# A minibinder at the surface of a UbiC transcription regulator-associated domain

The starting design was a 68-residue minibinder that laid a helix and a strand against its target, a UbiC transcription regulator-associated domain-containing protein from Actinomycetes. All structures and binding effects described here were computed, not measured, and may be mistaken.

Target sequence: MRGTWESRSEQEGASAEVAERLGIEPGDRVMRTHYVFREAGEPIMLSTSWEPLSVTGRTPVMLPEEGPLGGCGVVDRMAAIDIVVDNVAEEVGARPGLAEELLALGGVPGHVVIVIGRTYYASGRAVETADVVVPADRYRVAYHLPVR

Starting binder: SEGLLAIADFELRQFGYSNFELEAYEEDGYTYVRARDLDSDDPDRNIPFELAPDNDDGVWVLYRPPLR

The two are predicted to dock like this:
Amino acid sequence: MRGTWESRSEQEGASAEVAERLGIEPGDRVMRTHYVFREAGEPIMLSTSWEPLSVTGRTPVMLPEEGPLGGCGVVDRMAAIDIVVDNVAEEVGARPGLAEELLALGGVPGHVVIVIGRTYYASGRAVETADVVVPADRYRVAYHLPVR
Amino acid sequence: SEGLLAIADFELRQFGYSNFELEAYEEDGYTYVRARDLDSDDPDRNIPFELAPDNDDGVWVLYRPPLR
């Protein structure tokens, strides 16, 4: 079974923050993809991803949600171009939502969002970084971690 | 539950799962989503993944799965 979500992709120059997360220079070209997930028409989660075009440019996987591997996720898409993702780092934080986030999520100014910043690595090289944004009053973030 | 299933599907694919089964089920008046990795050697095939109850007063638990 395959879930459905809204997405929009654009090429842009990396902001300073995105560039630092990806280990590239500000202004280096990235594919930015914005996602909206809905339940009964209501937006319940946003996500934004950035992938360096030095990695995916001129490949069949340049657009995360289009082409033969559209929607298959970053691990399988990178594998298709012989890049083996071997590590993921997540940082979880909370902050007041940006106006655009709150507009998209139906919140009011001052509402807090949880932001999960996630970066994928292949042999120490960052190949994708992303933010997952959810309303803090509607979500908790949880883990089951094996002891061994 | 279409949104919860979409979130689960999206996130599991982002963590390298490609052959998995999702199930939405009701318990104590809440909707949960669980996942099983059909490529797993484990007897349970459970992915440690859960979306918590939503709806009226519910808070969703966004479970972070391990990289496959």
């Amino acid at each position: 079974m395959r879930g459905t979500w809204e997405s929009r992709s654009e090429q842009e120059g990396a902001s300073a923050e995105v560039a630092e997360r990806l280990g590239i220079e500000p202004g280096d070209r990235v594919m930015r993809t914005h996602y909206v997930f809905r339940e009964a028409g209501e937006p319940i989660m946003l996500s934004t991803s950035w992938e360096p075009l030095s990695v995916t440019g001129r490949t069949p996987v340049m657009l995360p949600e289009e082409g033969p591997l559209g929607g298959c996720g970053v691990v399988d898409r990178m594998a298709a171009i012989d890049i083996v993702v071997d590590n993921v780092a997540e940082e979880v934080g909370a902050r007041p939502g940006l106006a655009e986030e709150l507009l998209a999520l139906g919140g009011v100014p001052g509402h807090v969002v949880i932001v999960i910043g996630r970066t994928y690595y292949a042999s120490g090289r960052a190949v994708e970084t992303a933010d997952v944004v959810v309303p803090a009053d509607r979500y908790r973030v949880a883990y089951h971690l094996p002891v061994r | 539950s279409e949104g919860l299933l979409a979130i689960a599907d999206f996130e599991l694919r982002q963590f390298g799962y490609s052959n998995f089964e999702l199930e939405a089920y009701e318990e104590d008046g809440y909707t949960y989503v669980r996942a099983r990795d059909l490529d797993s050697d484990d007897p349970d095939r459970n992915i440690p993944f859960e979306l918590a109850p939503d709806n009226d007063d519910g808070v969703w638990v966004l479970y972070r799965p391990p990289l496959r």

On the binder's first helix, Ile7 and Phe10 covered target Trp5, Tyr35, Phe37, Ile44 and Met45, while Glu11 and Phe15 met target Arg118. On its fourth strand, Trp60 and Leu62 formed backbone hydrogen bonds with target Arg138, Arg140 and Ala142. A tail loop followed, carrying Arg64 and Leu67.

Each step applied several swaps to the parent, the best design so far. Residues belong to the binder unless assigned to the target.

## The strand and the helix

The first variant, carrying leucine in place of Val59, isoleucine in place of Val61 and serine in place of Arg64, outperformed the starting design in predicted binding. Arg64 had formed a salt bridge with target Glu90 but lay near the positive target Arg118. Serine hydrogen-bonded to that glutamate, plausibly keeping a partner while relieving repulsion. All three swaps were kept.

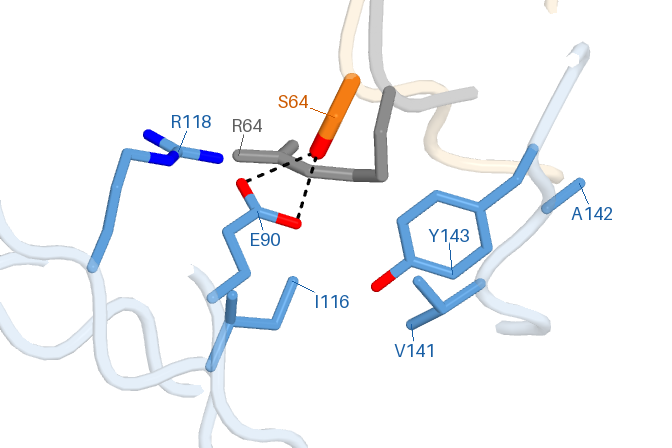
Serine (orange) in place of Arg64 (gray), with target residues including Glu90 and Arg118 in blue. The close-ups each come from a single predicted structure, whose polar contacts are dashed; the description keeps to bonds found in a majority of the models.

Phenylalanine in place of Leu4, serine in place of Arg13 and lysine in place of Trp60 left modelled binding about level with the parent's. Lysine lost tryptophan's contact with target Ile44 but preserved the backbone pairing. Phe4 settled against target Glu39 and Ile44, perhaps compensating. The parent was retained.

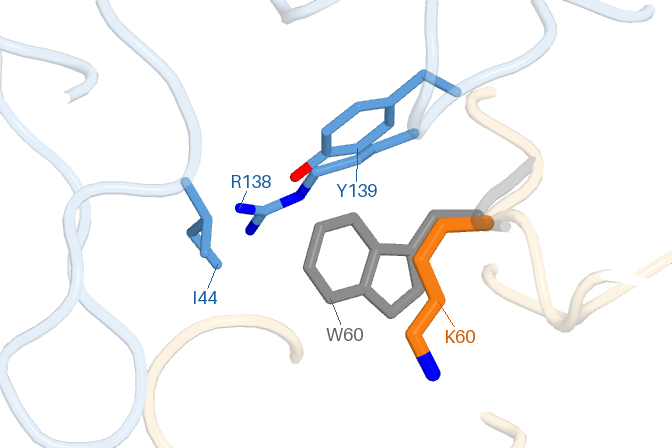
Lysine in place of Trp60, with target Ile44, Arg138 and Tyr139.

With glutamine in place of Asp9 and arginine in place of Leu51, predicted binding improved. Gln9 still lay against target Trp5, and position 51 made no lasting contact. Along the helix, Arg13 gained a hydrogen bond to the backbone of target Gly71, and Gln14 to target Tyr120, suggesting better seating. This variant became the parent.

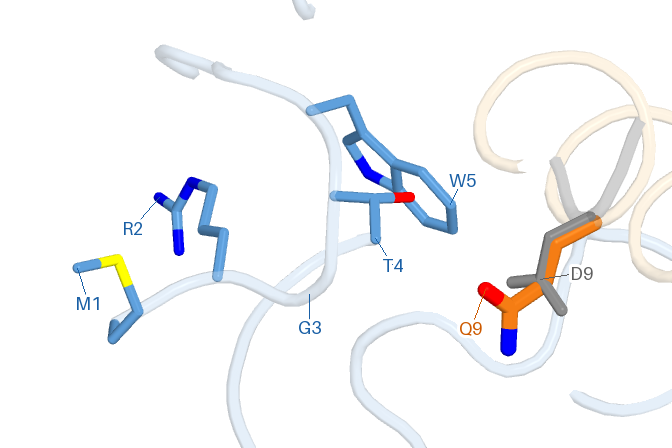
Glutamine in place of Asp9, with target Arg2, Gly3 and Trp5.

## The flanking loops

The variant with aspartate in place of Arg13, glutamate in place of Leu59 and glutamine in place of Leu67 was predicted to bind far worse and was dropped. Asp13 and Glu59 formed salt bridges with target Arg2 and Arg140, respectively. However, polar Gln67 left the target patch from Val85 to Val88 that leucine had covered, a loss that may have outweighed them.

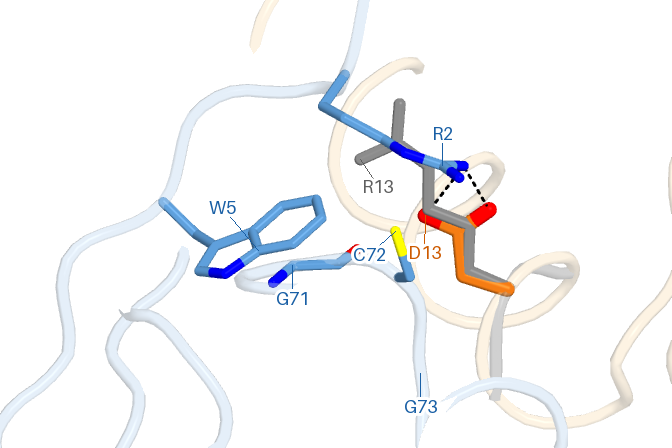
Aspartate in place of Arg13, with target Arg2, Gly71 and Cys72.

A binder carrying phenylalanine in place of Tyr25, glycine in place of Pro48 and arginine in place of Asp54 surpassed the parent in computed binding. Pro48 had touched target His144, and Phe49 now took over, possibly because glycine freed the loop. Positions 25 and 54 had no persistent target contact. All three swaps were carried forward.

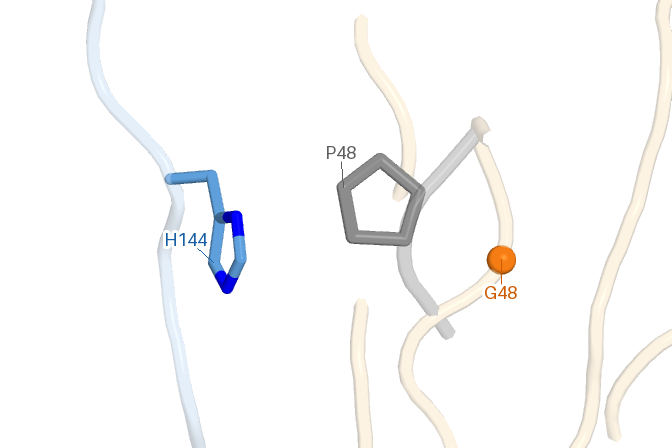
Glycine in place of Pro48, with target His144.

Tyrosine in place of Glu50, valine in place of Leu59 and proline in place of Leu67 made predicted binding far inferior, so the parent stood. Val59 still touched target Arg138 and Arg140, and Tyr50 stayed off the interface. Proline lost leucine's hold on the target, the likeliest cause, although Phe49 also left target His144.

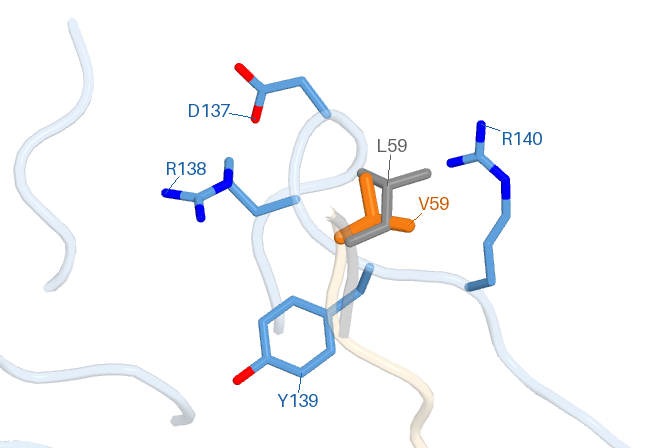
Valine in place of Leu59, with target Asp137 through Arg140.

## The hydrophobic contacts

With threonine in place of Ile7 and isoleucine in place of Leu62, modelled binding suffered greatly. The smaller, polar threonine lost target Ile44, while Ile62 kept its backbone pairing but traded target Met45 for target Tyr139 and Val141. Together they probably loosened the nonpolar center of the interface. Neither was kept.

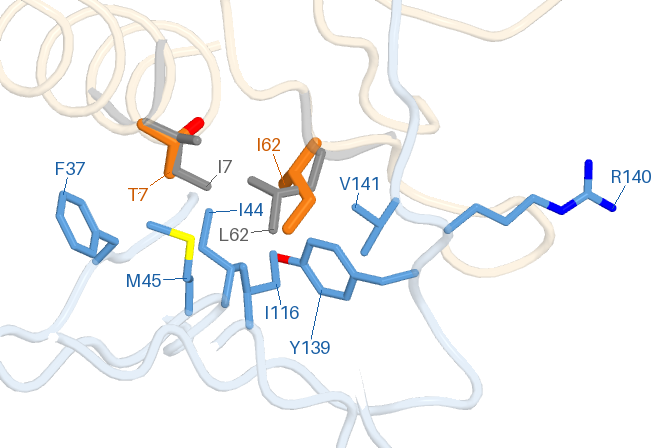
Isoleucine in place of Leu62 and threonine in place of Ile7, with target Phe37, Ile44, Met45 and Tyr139.

According to the prediction, the variant with isoleucine in place of Phe49, valine in place of Tyr63 and valine in place of Leu67 bound far worse. Both rings had rested on target His144, and neither replacement reached it. Val67 also lost its patch, suggesting that hydrophobicity without sufficient reach was inadequate. The parent remained.

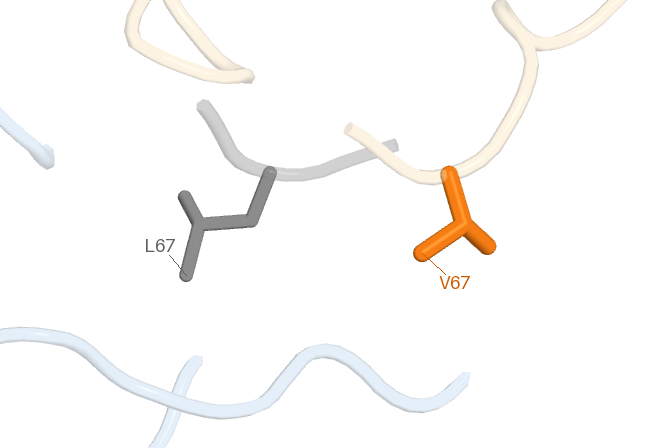
Valine in place of Leu67, with the parent laid onto the variant's pose.

A design carrying tryptophan in place of Leu5, tyrosine in place of Phe49 and isoleucine in place of Trp60 fell far below the parent in predicted binding and was discarded. Tyr49 lost target His144, and Ile60 lost target Glu39 and Ile44. New packing by Trp5 on target Met1 and Arg2 apparently could not compensate.

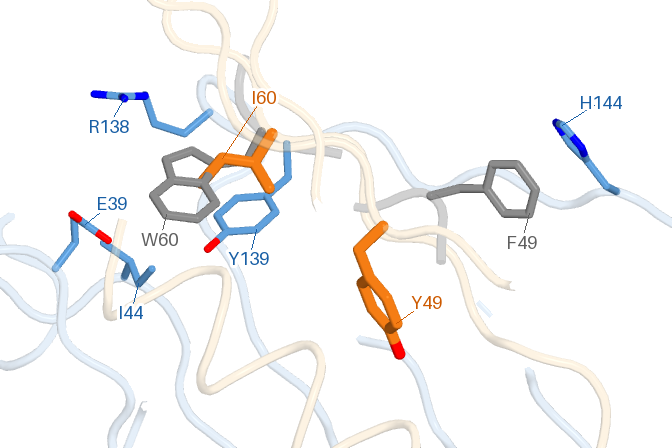
Isoleucine in place of Trp60 and tyrosine in place of Phe49, with target Glu39, Ile44 and His144.

Isoleucine in place of Phe10, tyrosine in place of Phe15 and tyrosine in place of Trp60 made expected binding much poorer, and none was adopted. This step altered three aromatic residues that had packed against the target. The variant could not be placed reliably, so no new contacts could explain the result.

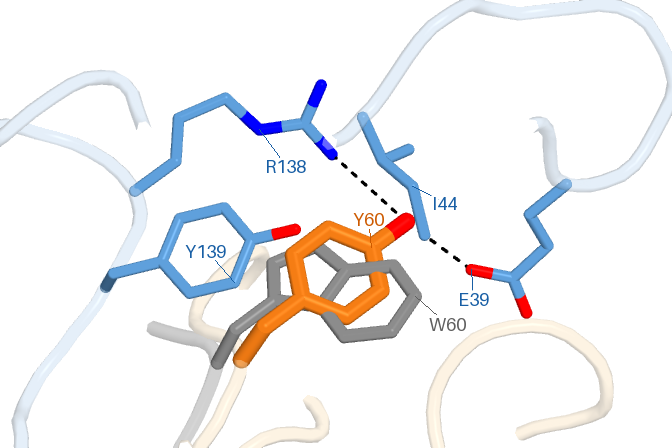
Tyrosine in place of Trp60, with target Glu39, Ile44 and Tyr139.

With threonine in place of Glu2 and leucine in place of Phe15, predicted binding declined. Thr2 gained a backbone hydrogen bond to target Glu39. However, Phe15 had lain against target Val88 and Arg118, whereas leucine only grazed the site, which probably suited a broad, flat ring better. The parent was unchanged.

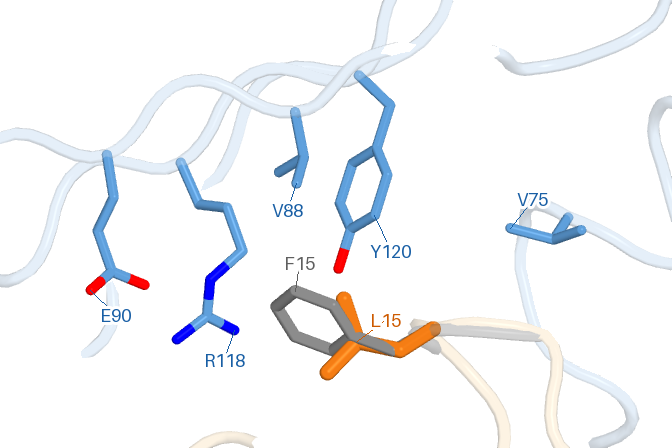
Leucine in place of Phe15, with target Val88, Arg118 and Tyr120.

## The polar contacts and their neighbors

The variant with isoleucine in place of Leu5, asparagine in place of Arg13 and isoleucine in place of Ser18 was computed to bind far worse and was set aside. Asn13 kept the bond to target Gly71 but lost target Cys72, while Ile18 reached target Met1. These changes did not explain so large a drop, especially as an earlier variant had tolerated Ser13.

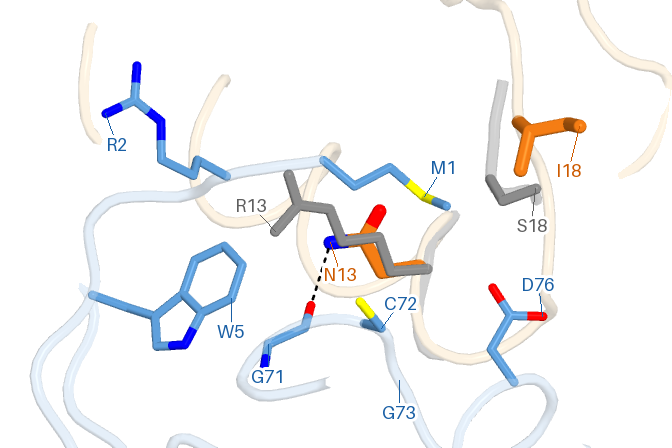
Asparagine in place of Arg13 and isoleucine in place of Ser18, with target Met1, Gly71 and Cys72.

A binder carrying glutamine in place of Ile61, glutamine in place of Ser64 and lysine in place of Leu67 greatly underperformed the parent in modelled binding. Ser64 had hydrogen-bonded to target Glu90 and Arg118, but the longer glutamine bonded to neither. Charged Lys67 abandoned leucine's patch. The tail had apparently lost both footholds, and the swaps were dropped.

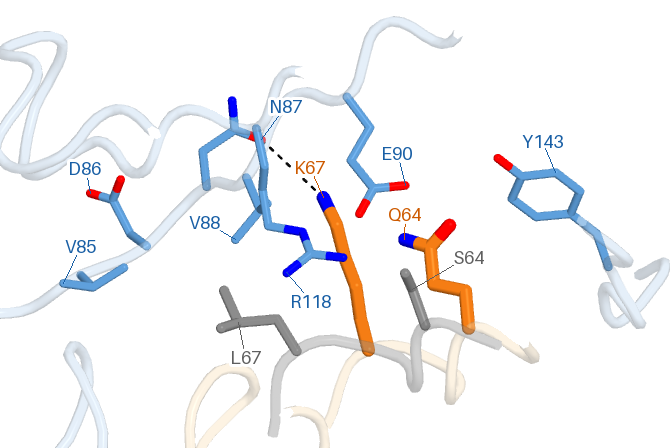
Lysine in place of Leu67 and glutamine in place of Ser64, with target Val85 through Val88, Glu90 and Arg118.

Glutamine in place of Glu11 and serine in place of Tyr63 left predicted binding weaker, so the parent stayed. The salt bridge to target Arg118 became a hydrogen bond, and serine lost tyrosine's packing on target Tyr143 and His144. Either change could have been responsible.

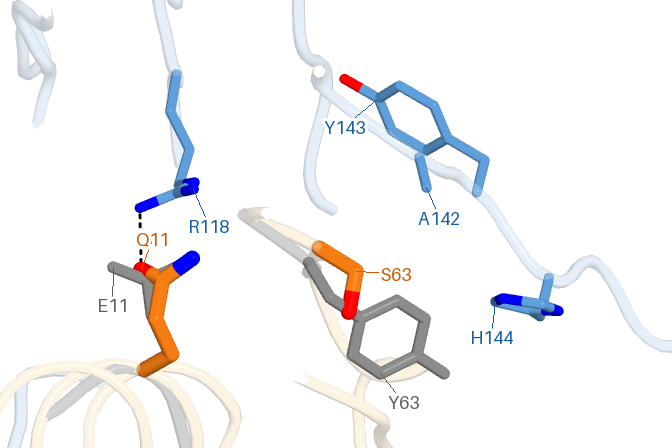
Serine in place of Tyr63 and glutamine in place of Glu11, with target Arg118, Tyr143 and His144.

With glutamate in place of Gln9, glutamate in place of Leu59 and arginine in place of Trp60, computed binding suffered. Glu9 lost the hydrogen bond to the backbone of target Gly3, and Arg60 lost packing on target Glu39. A salt bridge from Glu59 to target Arg140 again seemed insufficient compensation. None was retained.

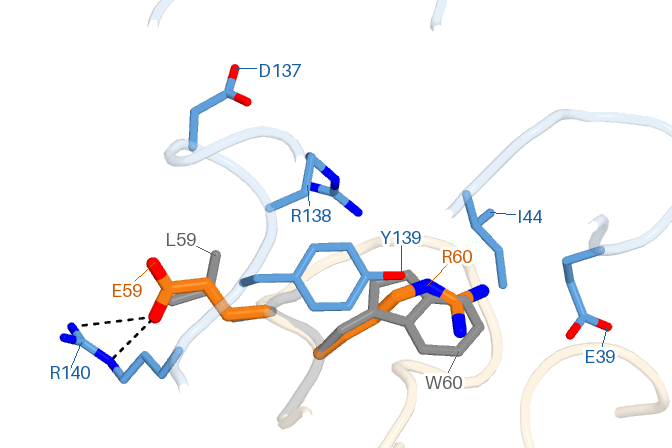
Arginine in place of Trp60 and glutamate in place of Leu59, with target Glu39, Ile44 and Arg140.

The variant with asparagine in place of Phe10, lysine in place of Leu59 and valine in place of Ile61 was predicted to bind far worse and was not kept. Asn10 lost target Tyr35 and put a polar amide against aromatic rings, probably a poor match. Lys59 added contacts but brought positive charge near target Arg138 and Arg140.

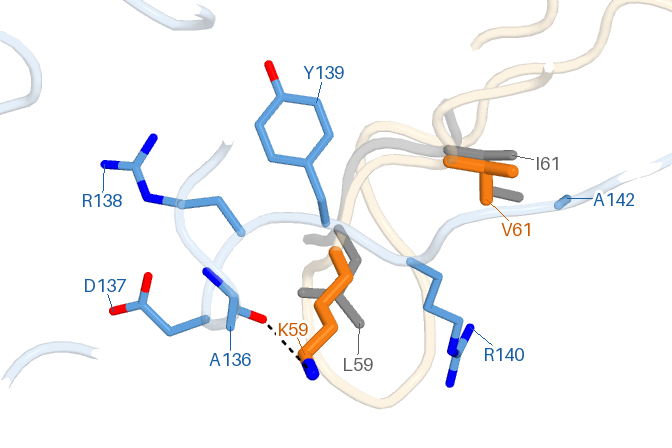
Lysine in place of Leu59 and valine in place of Ile61, with target Ala136 through Arg140 and Ala142.

## The whole interface

The best design came from the fifth step and was predicted to bind far better than the start. It had acquired Gln9, Phe25, Gly48, Arg51, Arg54, Leu59, Ile61 and Ser64.

Final binder: SEGLLAIAQFELRQFGYSNFELEAFEEDGYTYVRARDLDSDDPDRNIGFERAPRNDDGLWILYSPPLR

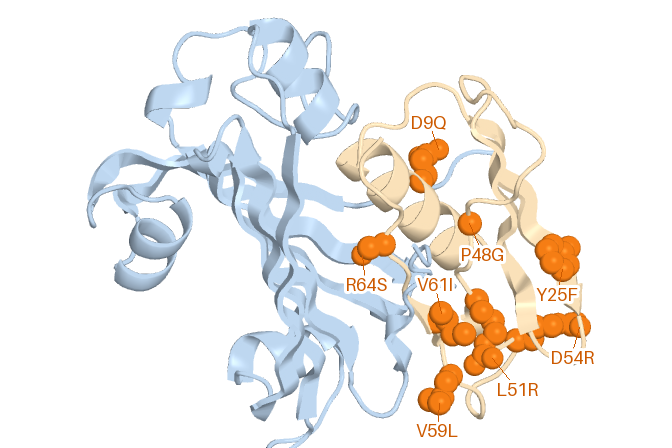
The final complex, with the target pale blue, the binder pale orange and the changed side chains as orange spheres.

Because swaps always came in groups, the preference at each position remained an inference. On the helix, the predictions favored nonpolar Ile7 and aromatic Phe10 around target Phe37, with acidic Glu11 and the Phe15 ring against target Arg118. They favored a strand paired through positions 60 and 62, with Leu62 on target Met45, and the rings of Phe49 and Tyr63 at target His144. In the tail, they favored small, polar Ser64 between opposite target charges, and Leu67 on target Val85 through Val88.

The predictions generally argued against shrinking the hydrophobic anchors, making them polar or trading their packing for peripheral salt bridges. Every variant that replaced Phe10 or Leu67 was predicted to bind far worse than its parent.